Student: The binder covers a surface of short helices, loops and both chain ends on the target, an Arthrobacter DUF2384 domain-containing protein.

The target sequence is: MTGRSANALLEKCGLFYDTDGLMSWLGLPYREIQERREARAILGCPTAEGDFIYPVWQFQDNGELLPGLSSILTVLSSGIDDSWTWALWLQTAVPGELNGRTVTEWLRDGGDVGPVLQLAANDAAGWAT

The starting antibody Fv is: VH: QVQLVQSGAEVKKPGSSVKVSCKASGGRFIFFTFSWVRQAPGQGLEWMGGIALIDGDTNYAQKFQGRVTITADESTSTAYMELSSLRSEDTAVYYCARGLPVYDFGSMDVWGKGTTVTVSS VL: QSVLTQPPSVSAAPGQKVTISCSGSSSNIGSYYVSWYQQLPGTAPKLLIYDNNKRPSGIPDRFSGSKSGTSATLGITGLQTGDEADYYCGTLESGIVLTAVFGGGTKLTVL

The two are predicted to dock like this:
Amino acid sequence: MTGRSANALLEKCGLFYDTDGLMSWLGLPYREIQERREARAILGCPTAEGDFIYPVWQFQDNGELLPGLSSILTVLSSGIDDSWTWALWLQTAVPGELNGRTVTEWLRDGGDVGPVLQLAANDAAGWAT
Amino acid sequence: QVQLVQSGAEVKKPGSSVKVSCKASGGRFIFFTFSWVRQAPGQGLEWMGGIALIDGDTNYAQKFQGRVTITADESTSTAYMELSSLRSEDTAVYYCARGLPVYDFGSMDVWGKGTTVTVSS
Amino acid sequence: QSVLTQPPSVSAAPGQKVTISCSGSSSNIGSYYVSWYQQLPGTAPKLLIYDNNKRPSGIPDRFSGSKSGTSATLGITGLQTGDEADYYCGTLESGIVLTAVFGGGTKLTVL
Repeated sequence: MTGRSANALLEKCGLFYDTDGLMSWLGLPYREIQERREARAILGCPTAEGDFIYPVWQFQDNGELLPGLSSILTVLSSGIDDSWTWALWLQTAVPGELNGRTVTEWLRDGGDVGPVLQLAANDAAGWAT
Repeated sequence: QVQLVQSGAEVKKPGSSVKVSCKASGGRFIFFTFSWVRQAPGQGLEWMGGIALIDGDTNYAQKFQGRVTITADESTSTAYMELSSLRSEDTAVYYCARGLPVYDFGSMDVWGKGTTVTVSS
Repeated sequence: QSVLTQPPSVSAAPGQKVTISCSGSSSNIGSYYVSWYQQLPGTAPKLLIYDNNKRPSGIPDRFSGSKSGTSATLGITGLQTGDEADYYCGTLESGIVLTAVFGGGTKLTVL
């Protein structure tokens, strides 16, 4: 895995929980975190050591995920199976469709998931090889 | 479908500079990496450098460090390569090629048709 | 001299199989995914194999890739005259900064 500089991606994607921190915060066992990650119900990004880290911004203050996240990740996965690319996509500002907000900001503010899914489908199509 | 359209052929004198453009269509430019690869007549492929648009990082092959400048303009979806202090051995076809962040510059899945640069007195 | 070593040429008859090797080091092939490119005469290179062994859409399964240690191999079965081309391996190279490198290229002749 990966020809990317991990430090640059960490800076672009903000703060992360490690697995133990996420387990503690959500009150969930390791296996549940793993199953949700594998099902694209939460976003986990692999490290060079083989562990996973989880972007903080995918969760609302009450511990619930952002609306539509699993559907969005599923659409993005049709273009590329790389969770770091998905994280960057979610944190990249969208000037037109989202008025300069990131997908994360848009969803946190209660924005419609439909336009986000369309954007995801369009970008995934550009990534597909 | 993603396409890369490069600027036209150039004829240059030794000591001058050339700037080649590469316009991308069919996807969101910020999520591309771009490489510039040259090929002298009868020779192999030689990576010159690249830019990762998401963070603006540019990397150059040591051979070209100090002579090559790679830039991009997101508003026009165009990447640029400028090579200075041209010599006759810089005569080559210059390709732009697109990659994706997960592979950095290690996988180039869409290529332009190339721009011929001829350096002669 | 290329960082990645390929044989300068290979040849075989139509319908046969060839392999093209690409030898590197721990700072490139040993650490990073390998890609392969086909360059038909007078054309731009085309991605043939990525991520060591995956084929882009439209590349027939008679093209295959593999990687072991610091070496990679492109396999082509059922050779056709249209397969005559130059073939390049490519990958990343560790250093002061991360760069890309290509092999010197292999000319395939179909006799």

How do they meet?

Tutor: Heavy-chain loops lie against the helices, while the light chain reaches the target's N-terminus. Binder residues carry H: or L:, target residues have no prefix, and numbering is sequential along each chain. Every structure here, and every gain, loss or tie, is computed rather than measured.

Student: Does the L:Y32I candidate bind less or more avidly than the starting design?

Tutor: About equally avidly, by prediction. In CDR-L1, L:Tyr32 rests against Gly3, whereas isoleucine finds no lasting partner. That contact seems dispensable, and the start remains the working design.

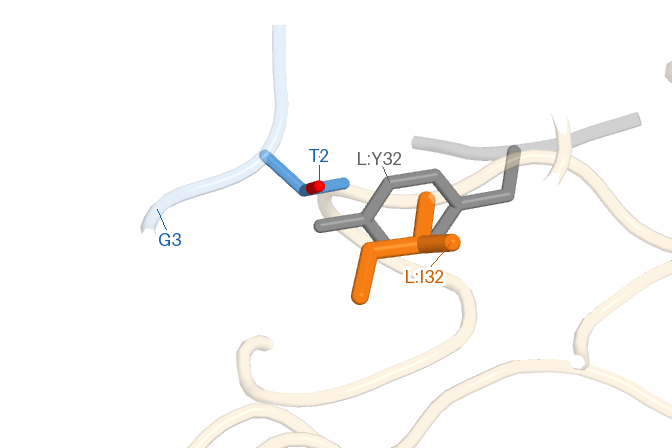
L:Y32I beside Thr2 and Gly3, with the old side chain gray, the new one orange and target residues blue. Only one of the repeated predictions is pictured each time, with dashes for its possible hydrogen bonds; the description keeps to bonds found in a majority of the models.

Student: Does H:I54L with H:S107A strengthen, weaken or preserve binding?

Tutor: It strengthens it greatly, by this estimate, and both mutations enter the working design. In CDR-H2, H:Ile54 touches Thr92 and has a backbone hydrogen bond with Lys12. Leucine, branching farther from the backbone, lies against Lys12 and Leu88 and may fit that patch better. Position H:107 in CDR-H3 has no steady contact either way. Elsewhere, H:Val2 moves from Gly126 to Trp127 and Ala128. This pair alone cannot divide the credit.

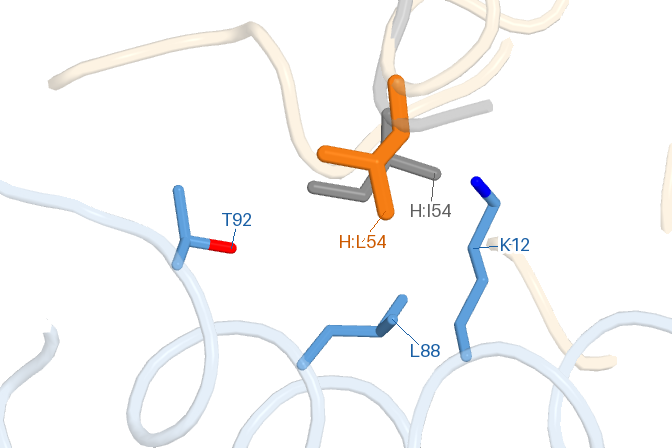
H:I54L with Lys12, Leu88 and Thr92.

Student: Would H:R28G with L:Y33H bind more weakly than the working design, or more strongly?

Tutor: Far more weakly, the prediction says. In CDR-H1, H:Arg28 forms a salt bridge with Asp123, lies along Leu119 and makes backbone hydrogen bonds with Asp123 and Trp127. L:Tyr33 touches Thr2. The candidate cannot be placed reliably, so its new contacts are unknown. Losing arginine's charge and reach is a plausible cause, though the histidine may contribute.

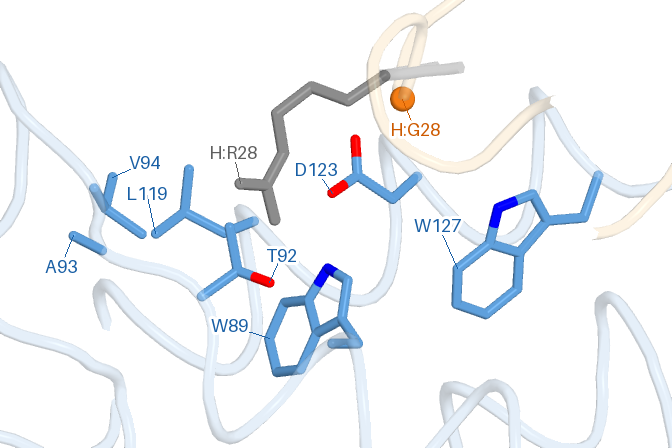
H:R28G near Leu119, Asp123 and Trp127.

Student: Does H:L53G with H:L54I undermine what the working design does well?

Tutor: Yes, it severely undermines predicted binding. Neither residue at H:53 holds the target, and isoleucine at H:54 keeps Lys12 and Leu88 while adding Ala8. However, the binder shifts position. Glycine may loosen CDR-H2, but the two effects are not separated here.

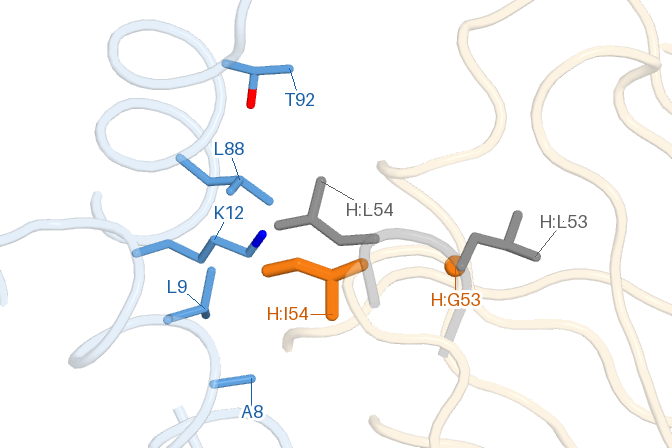
H:L54I and H:L53G near Ala8, Lys12 and Leu88.

Student: Does H:Y103K bind less or more avidly?

Tutor: Much less avidly, as modelled. H:Tyr103 in CDR-H3 only grazes Thr2 and Ser5. Lysine gains a salt bridge with Asp82, yet the heavy chain's first residues lose contacts with Ala128 and Thr129. Perhaps the aromatic ring supports the loop's shape in a way that a new charge pair cannot replace.

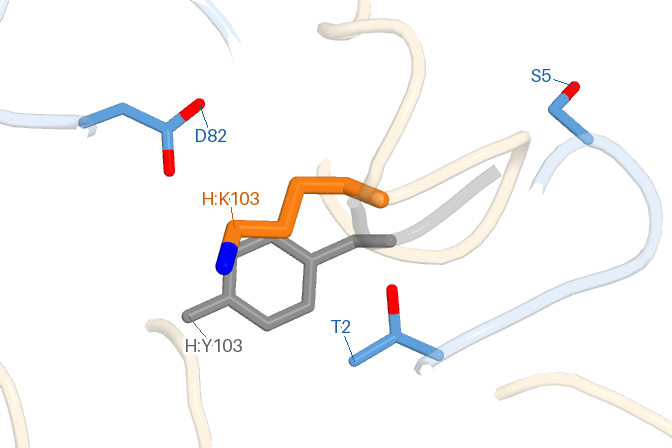
H:Y103K with Thr2, Ser5 and Asp82.

Student: What is your estimate for H:R28Y: does it strengthen, weaken or preserve binding?

Tutor: It weakens it sharply, by this estimate. No dependable binding arrangement emerges, so tyrosine's contacts are unknown. This single mutation suggests that bulk cannot replace arginine, whose positive tip suits Asp123 and whose long stem can lie against Leu119.

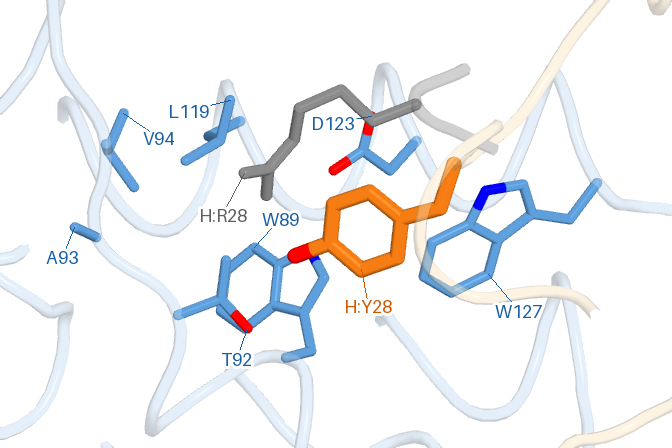
H:R28Y laid onto the working design's pose, near Leu119, Asp123 and Trp127.

Student: Would H:G26L with H:F31Y be weaker or stronger?

Tutor: Weaker is the expectation. Both sit in CDR-H1. Leucine, like glycine, only brushes Gly126, and tyrosine keeps phenylalanine's contacts with Leu88, Trp89, Thr92 and Trp127. The contacts do not explain the loss, although a hydroxyl could be costly in that largely nonpolar patch.

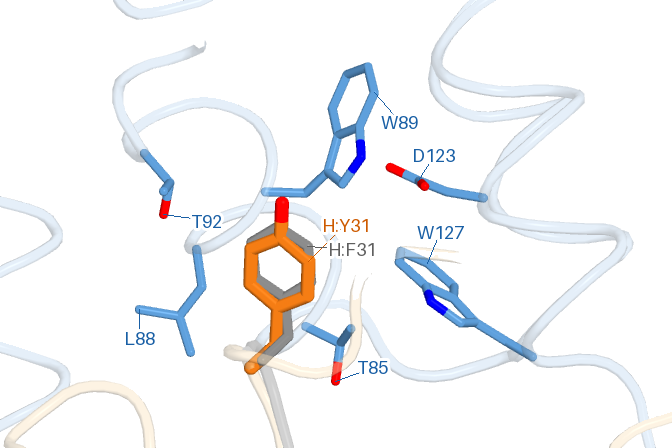
H:F31Y among Leu88, Trp89, Thr92 and Trp127.

Student: Does H:F31H undermine the working design?

Tutor: Yes, it is predicted to. Histidine stays against Leu88 and Trp89 and hydrogen-bonds to Thr92, but no longer packs with Trp127. H:Arg28 also loses Leu119. I infer that this patch prefers a nonpolar ring to an extra hydrogen bond, which fits the tyrosine candidate too.

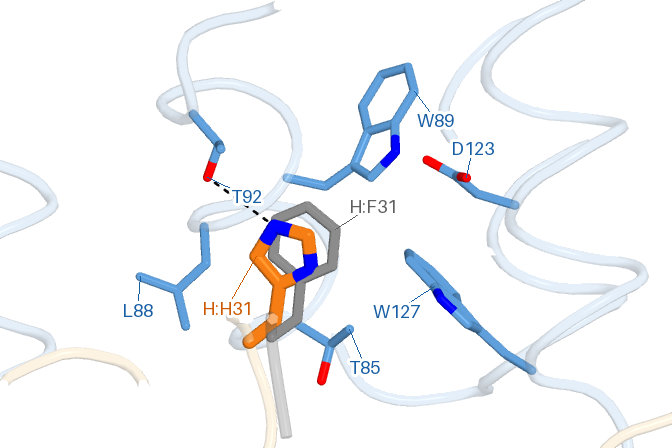
H:F31H among Leu88, Trp89, Thr92 and Trp127.

Student: Does H:G26R with H:F32V bind less or more avidly?

Tutor: Less avidly, by prediction. Arginine merely skims Ala125 and Gly126, adding little over glycine. Also in CDR-H1, H:Phe32 presses against Ile80 and Trp127, and the shorter valine holds neither. Lost hydrophobic contact is a likely cause, though it is not isolated.

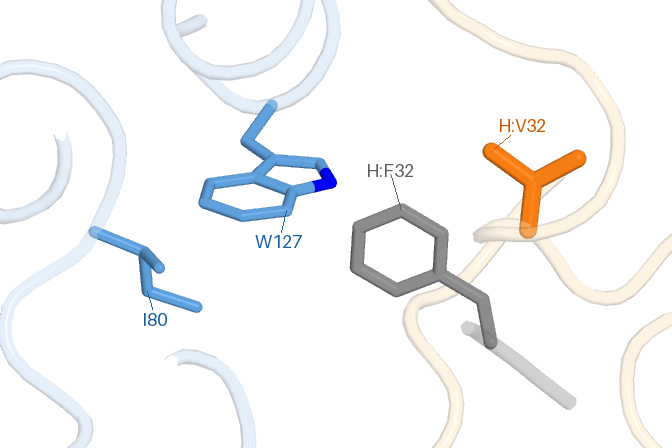
H:F32V with Ile80 and Trp127.

Student: Does H:G26M with H:L54A strengthen, weaken or preserve binding?

Tutor: It weakens it, by this estimate. Methionine reaches Ala125, where glycine only brushes Gly126. Alanine makes a backbone hydrogen bond with Lys12 but gives up leucine's packing against Lys12 and Leu88. It may be too small, although every candidate replacing H:Gly26 also fares worse, so either mutation could be responsible.

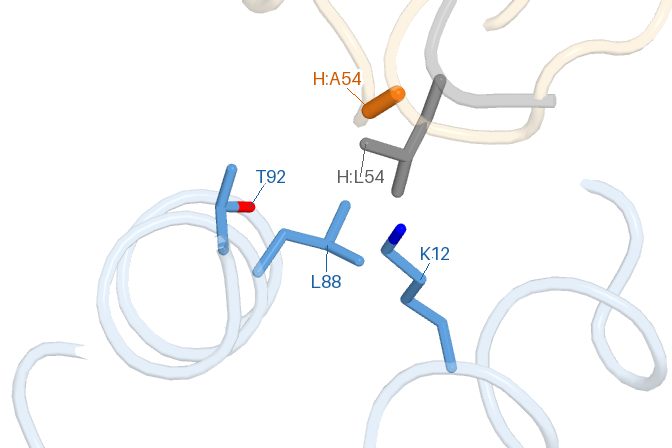
H:L54A with Lys12, Leu88 and Thr92.

Student: Would H:F29M with H:P101Y bind more weakly or more strongly?

Tutor: More strongly, the prediction says, and both join the working design. Position H:29 in CDR-H1 has no stable target contact before or after. In CDR-H3, H:Pro101 touches Leu88 and has a backbone hydrogen bond with Ser5. Tyrosine keeps Leu88, makes its backbone hydrogen bond with Arg4 and also lies against that arginine. A broad ring plausibly suits Arg4's long side chain, but methionine could be helping indirectly.

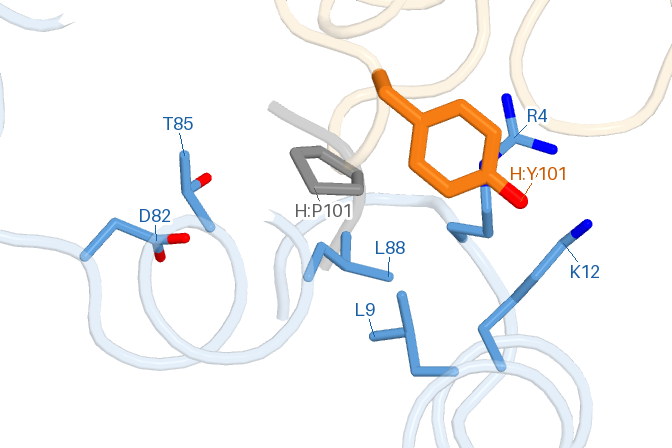
H:P101Y near Arg4, Lys12 and Leu88.

Student: Does H:L100I undermine what this working design does well?

Tutor: No, it is predicted to build on it, and is carried forward. This CDR-H3 residue keeps Ile80 but lets go of Trp127. Meanwhile, framework residue H:Val2 regains Trp127 and a backbone hydrogen bond with Ala128, both lost in the previous step. Isoleucine's branching may let the target's C-terminus settle differently.

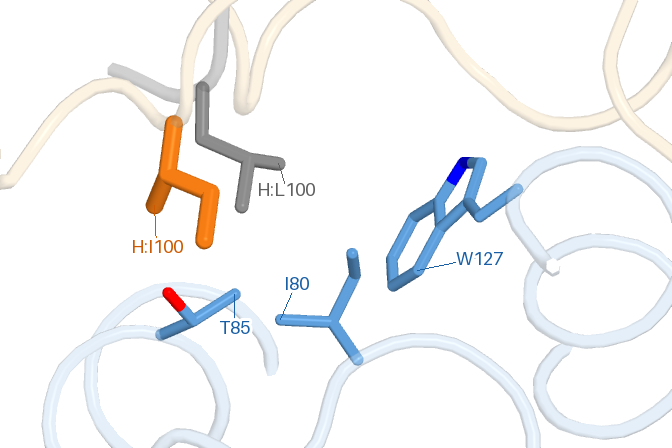
H:L100I with Ile80, Thr85 and Trp127.

Student: Does H:R28Y with H:F31I bind less or more avidly?

Tutor: Far less avidly, as computed. Tyrosine keeps none of arginine's hold on Leu119, Asp123 and Trp127. Isoleucine retains Trp127 but loses phenylalanine's contacts with Leu88, Trp89 and Thr92. Both losses agree with the earlier single mutations at these positions.

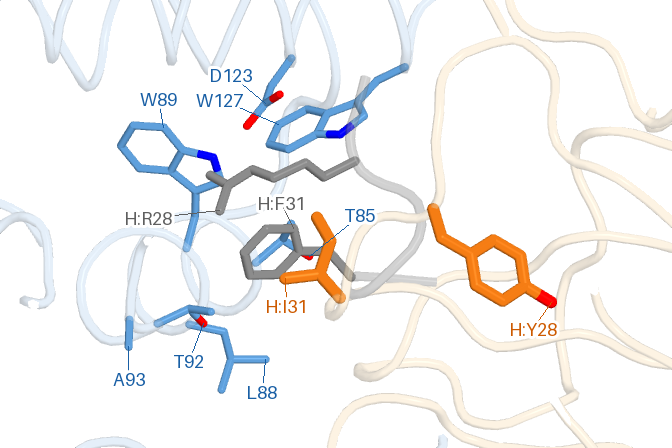
H:F31I and H:R28Y near Leu88, Trp89, Asp123 and Trp127.

Student: Does H:V102Q strengthen, weaken or preserve binding?

Tutor: It preserves it, by this estimate, and the working design keeps valine. Both CDR-H3 residues pair backbone to backbone with Arg4 and rest against Leu9 and Trp84. Glutamine adds a hydrogen bond to Asp82, whose benefit may be offset by the cost of shedding water.

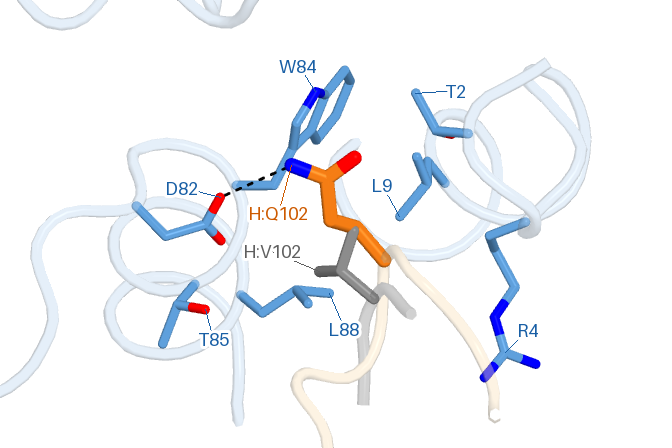
H:V102Q near Arg4, Leu9, Asp82 and Trp84.

Student: Would H:L54I alone be weaker or stronger?

Tutor: Weaker, by prediction, so leucine stays. Both isomers touch Lys12 and Leu88, so local contacts do not explain it. Farther away, H:Val2 loses Trp127 and its hydrogen bond with Ala128, and H:Arg28 loses its bond with Trp127. Branching at H:54 may affect how the whole binder sits.

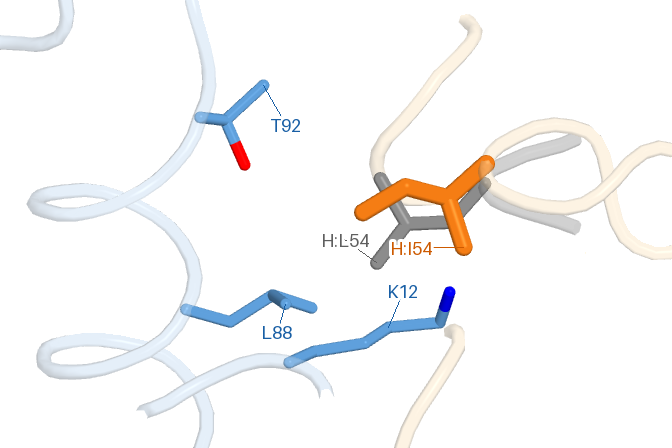
H:L54I with Lys12, Leu88 and Thr92.

Student: Which design is best overall?

Tutor: The one carrying H:F29M, H:I54L, H:L100I, H:P101Y and H:S107A. It is predicted to bind far better than the start, with a confidently modelled interface.

Its sequence is: VH: QVQLVQSGAEVKKPGSSVKVSCKASGGRMIFFTFSWVRQAPGQGLEWMGGIALLDGDTNYAQKFQGRVTITADESTSTAYMELSSLRSEDTAVYYCARGIYVYDFGAMDVWGKGTTVTVSS VL: QSVLTQPPSVSAAPGQKVTISCSGSSSNIGSYYVSWYQQLPGTAPKLLIYDNNKRPSGIPDRFSGSKSGTSATLGITGLQTGDEADYYCGTLESGIVLTAVFGGGTKLTVL

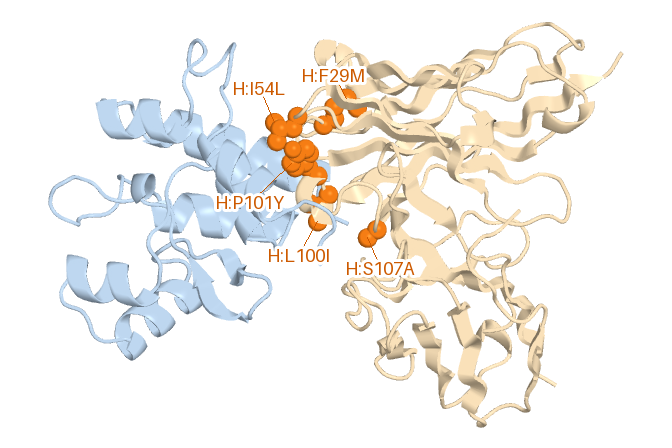
The final complex, with the target pale blue, the binder pale orange and side chains that differ from the start as orange spheres.

Student: What does this target want from a binder?

Tutor: The predictions favor arginine at H:28 facing Asp123, and a nonpolar ring at H:31 against Leu88, Trp89, Thr92 and Trp127. Shape matters too: they prefer leucine at H:54 beside Lys12 and Leu88, and isoleucine at H:100 beside Ile80. Phenylalanine at H:32, tyrosine at H:101 and glycine at H:26 are also favored, though only through paired mutations. Position H:102 accepts valine or glutamine, and L:32 tolerates isoleucine.

In the final model, H:Asp55 forms salt bridges with Arg4 and Lys12, H:Asp104 pairs with Arg4, and H:Val2 holds the target's C-terminus, but no candidate tests these positions.

The predictions argue against removing the charge at H:28, making H:31 polar, shrinking the hydrophobic side chains at H:32, H:53 or H:54, or trading H:Tyr103 for lysine. A new hydrogen bond or salt bridge is not enough by itself to improve predicted binding.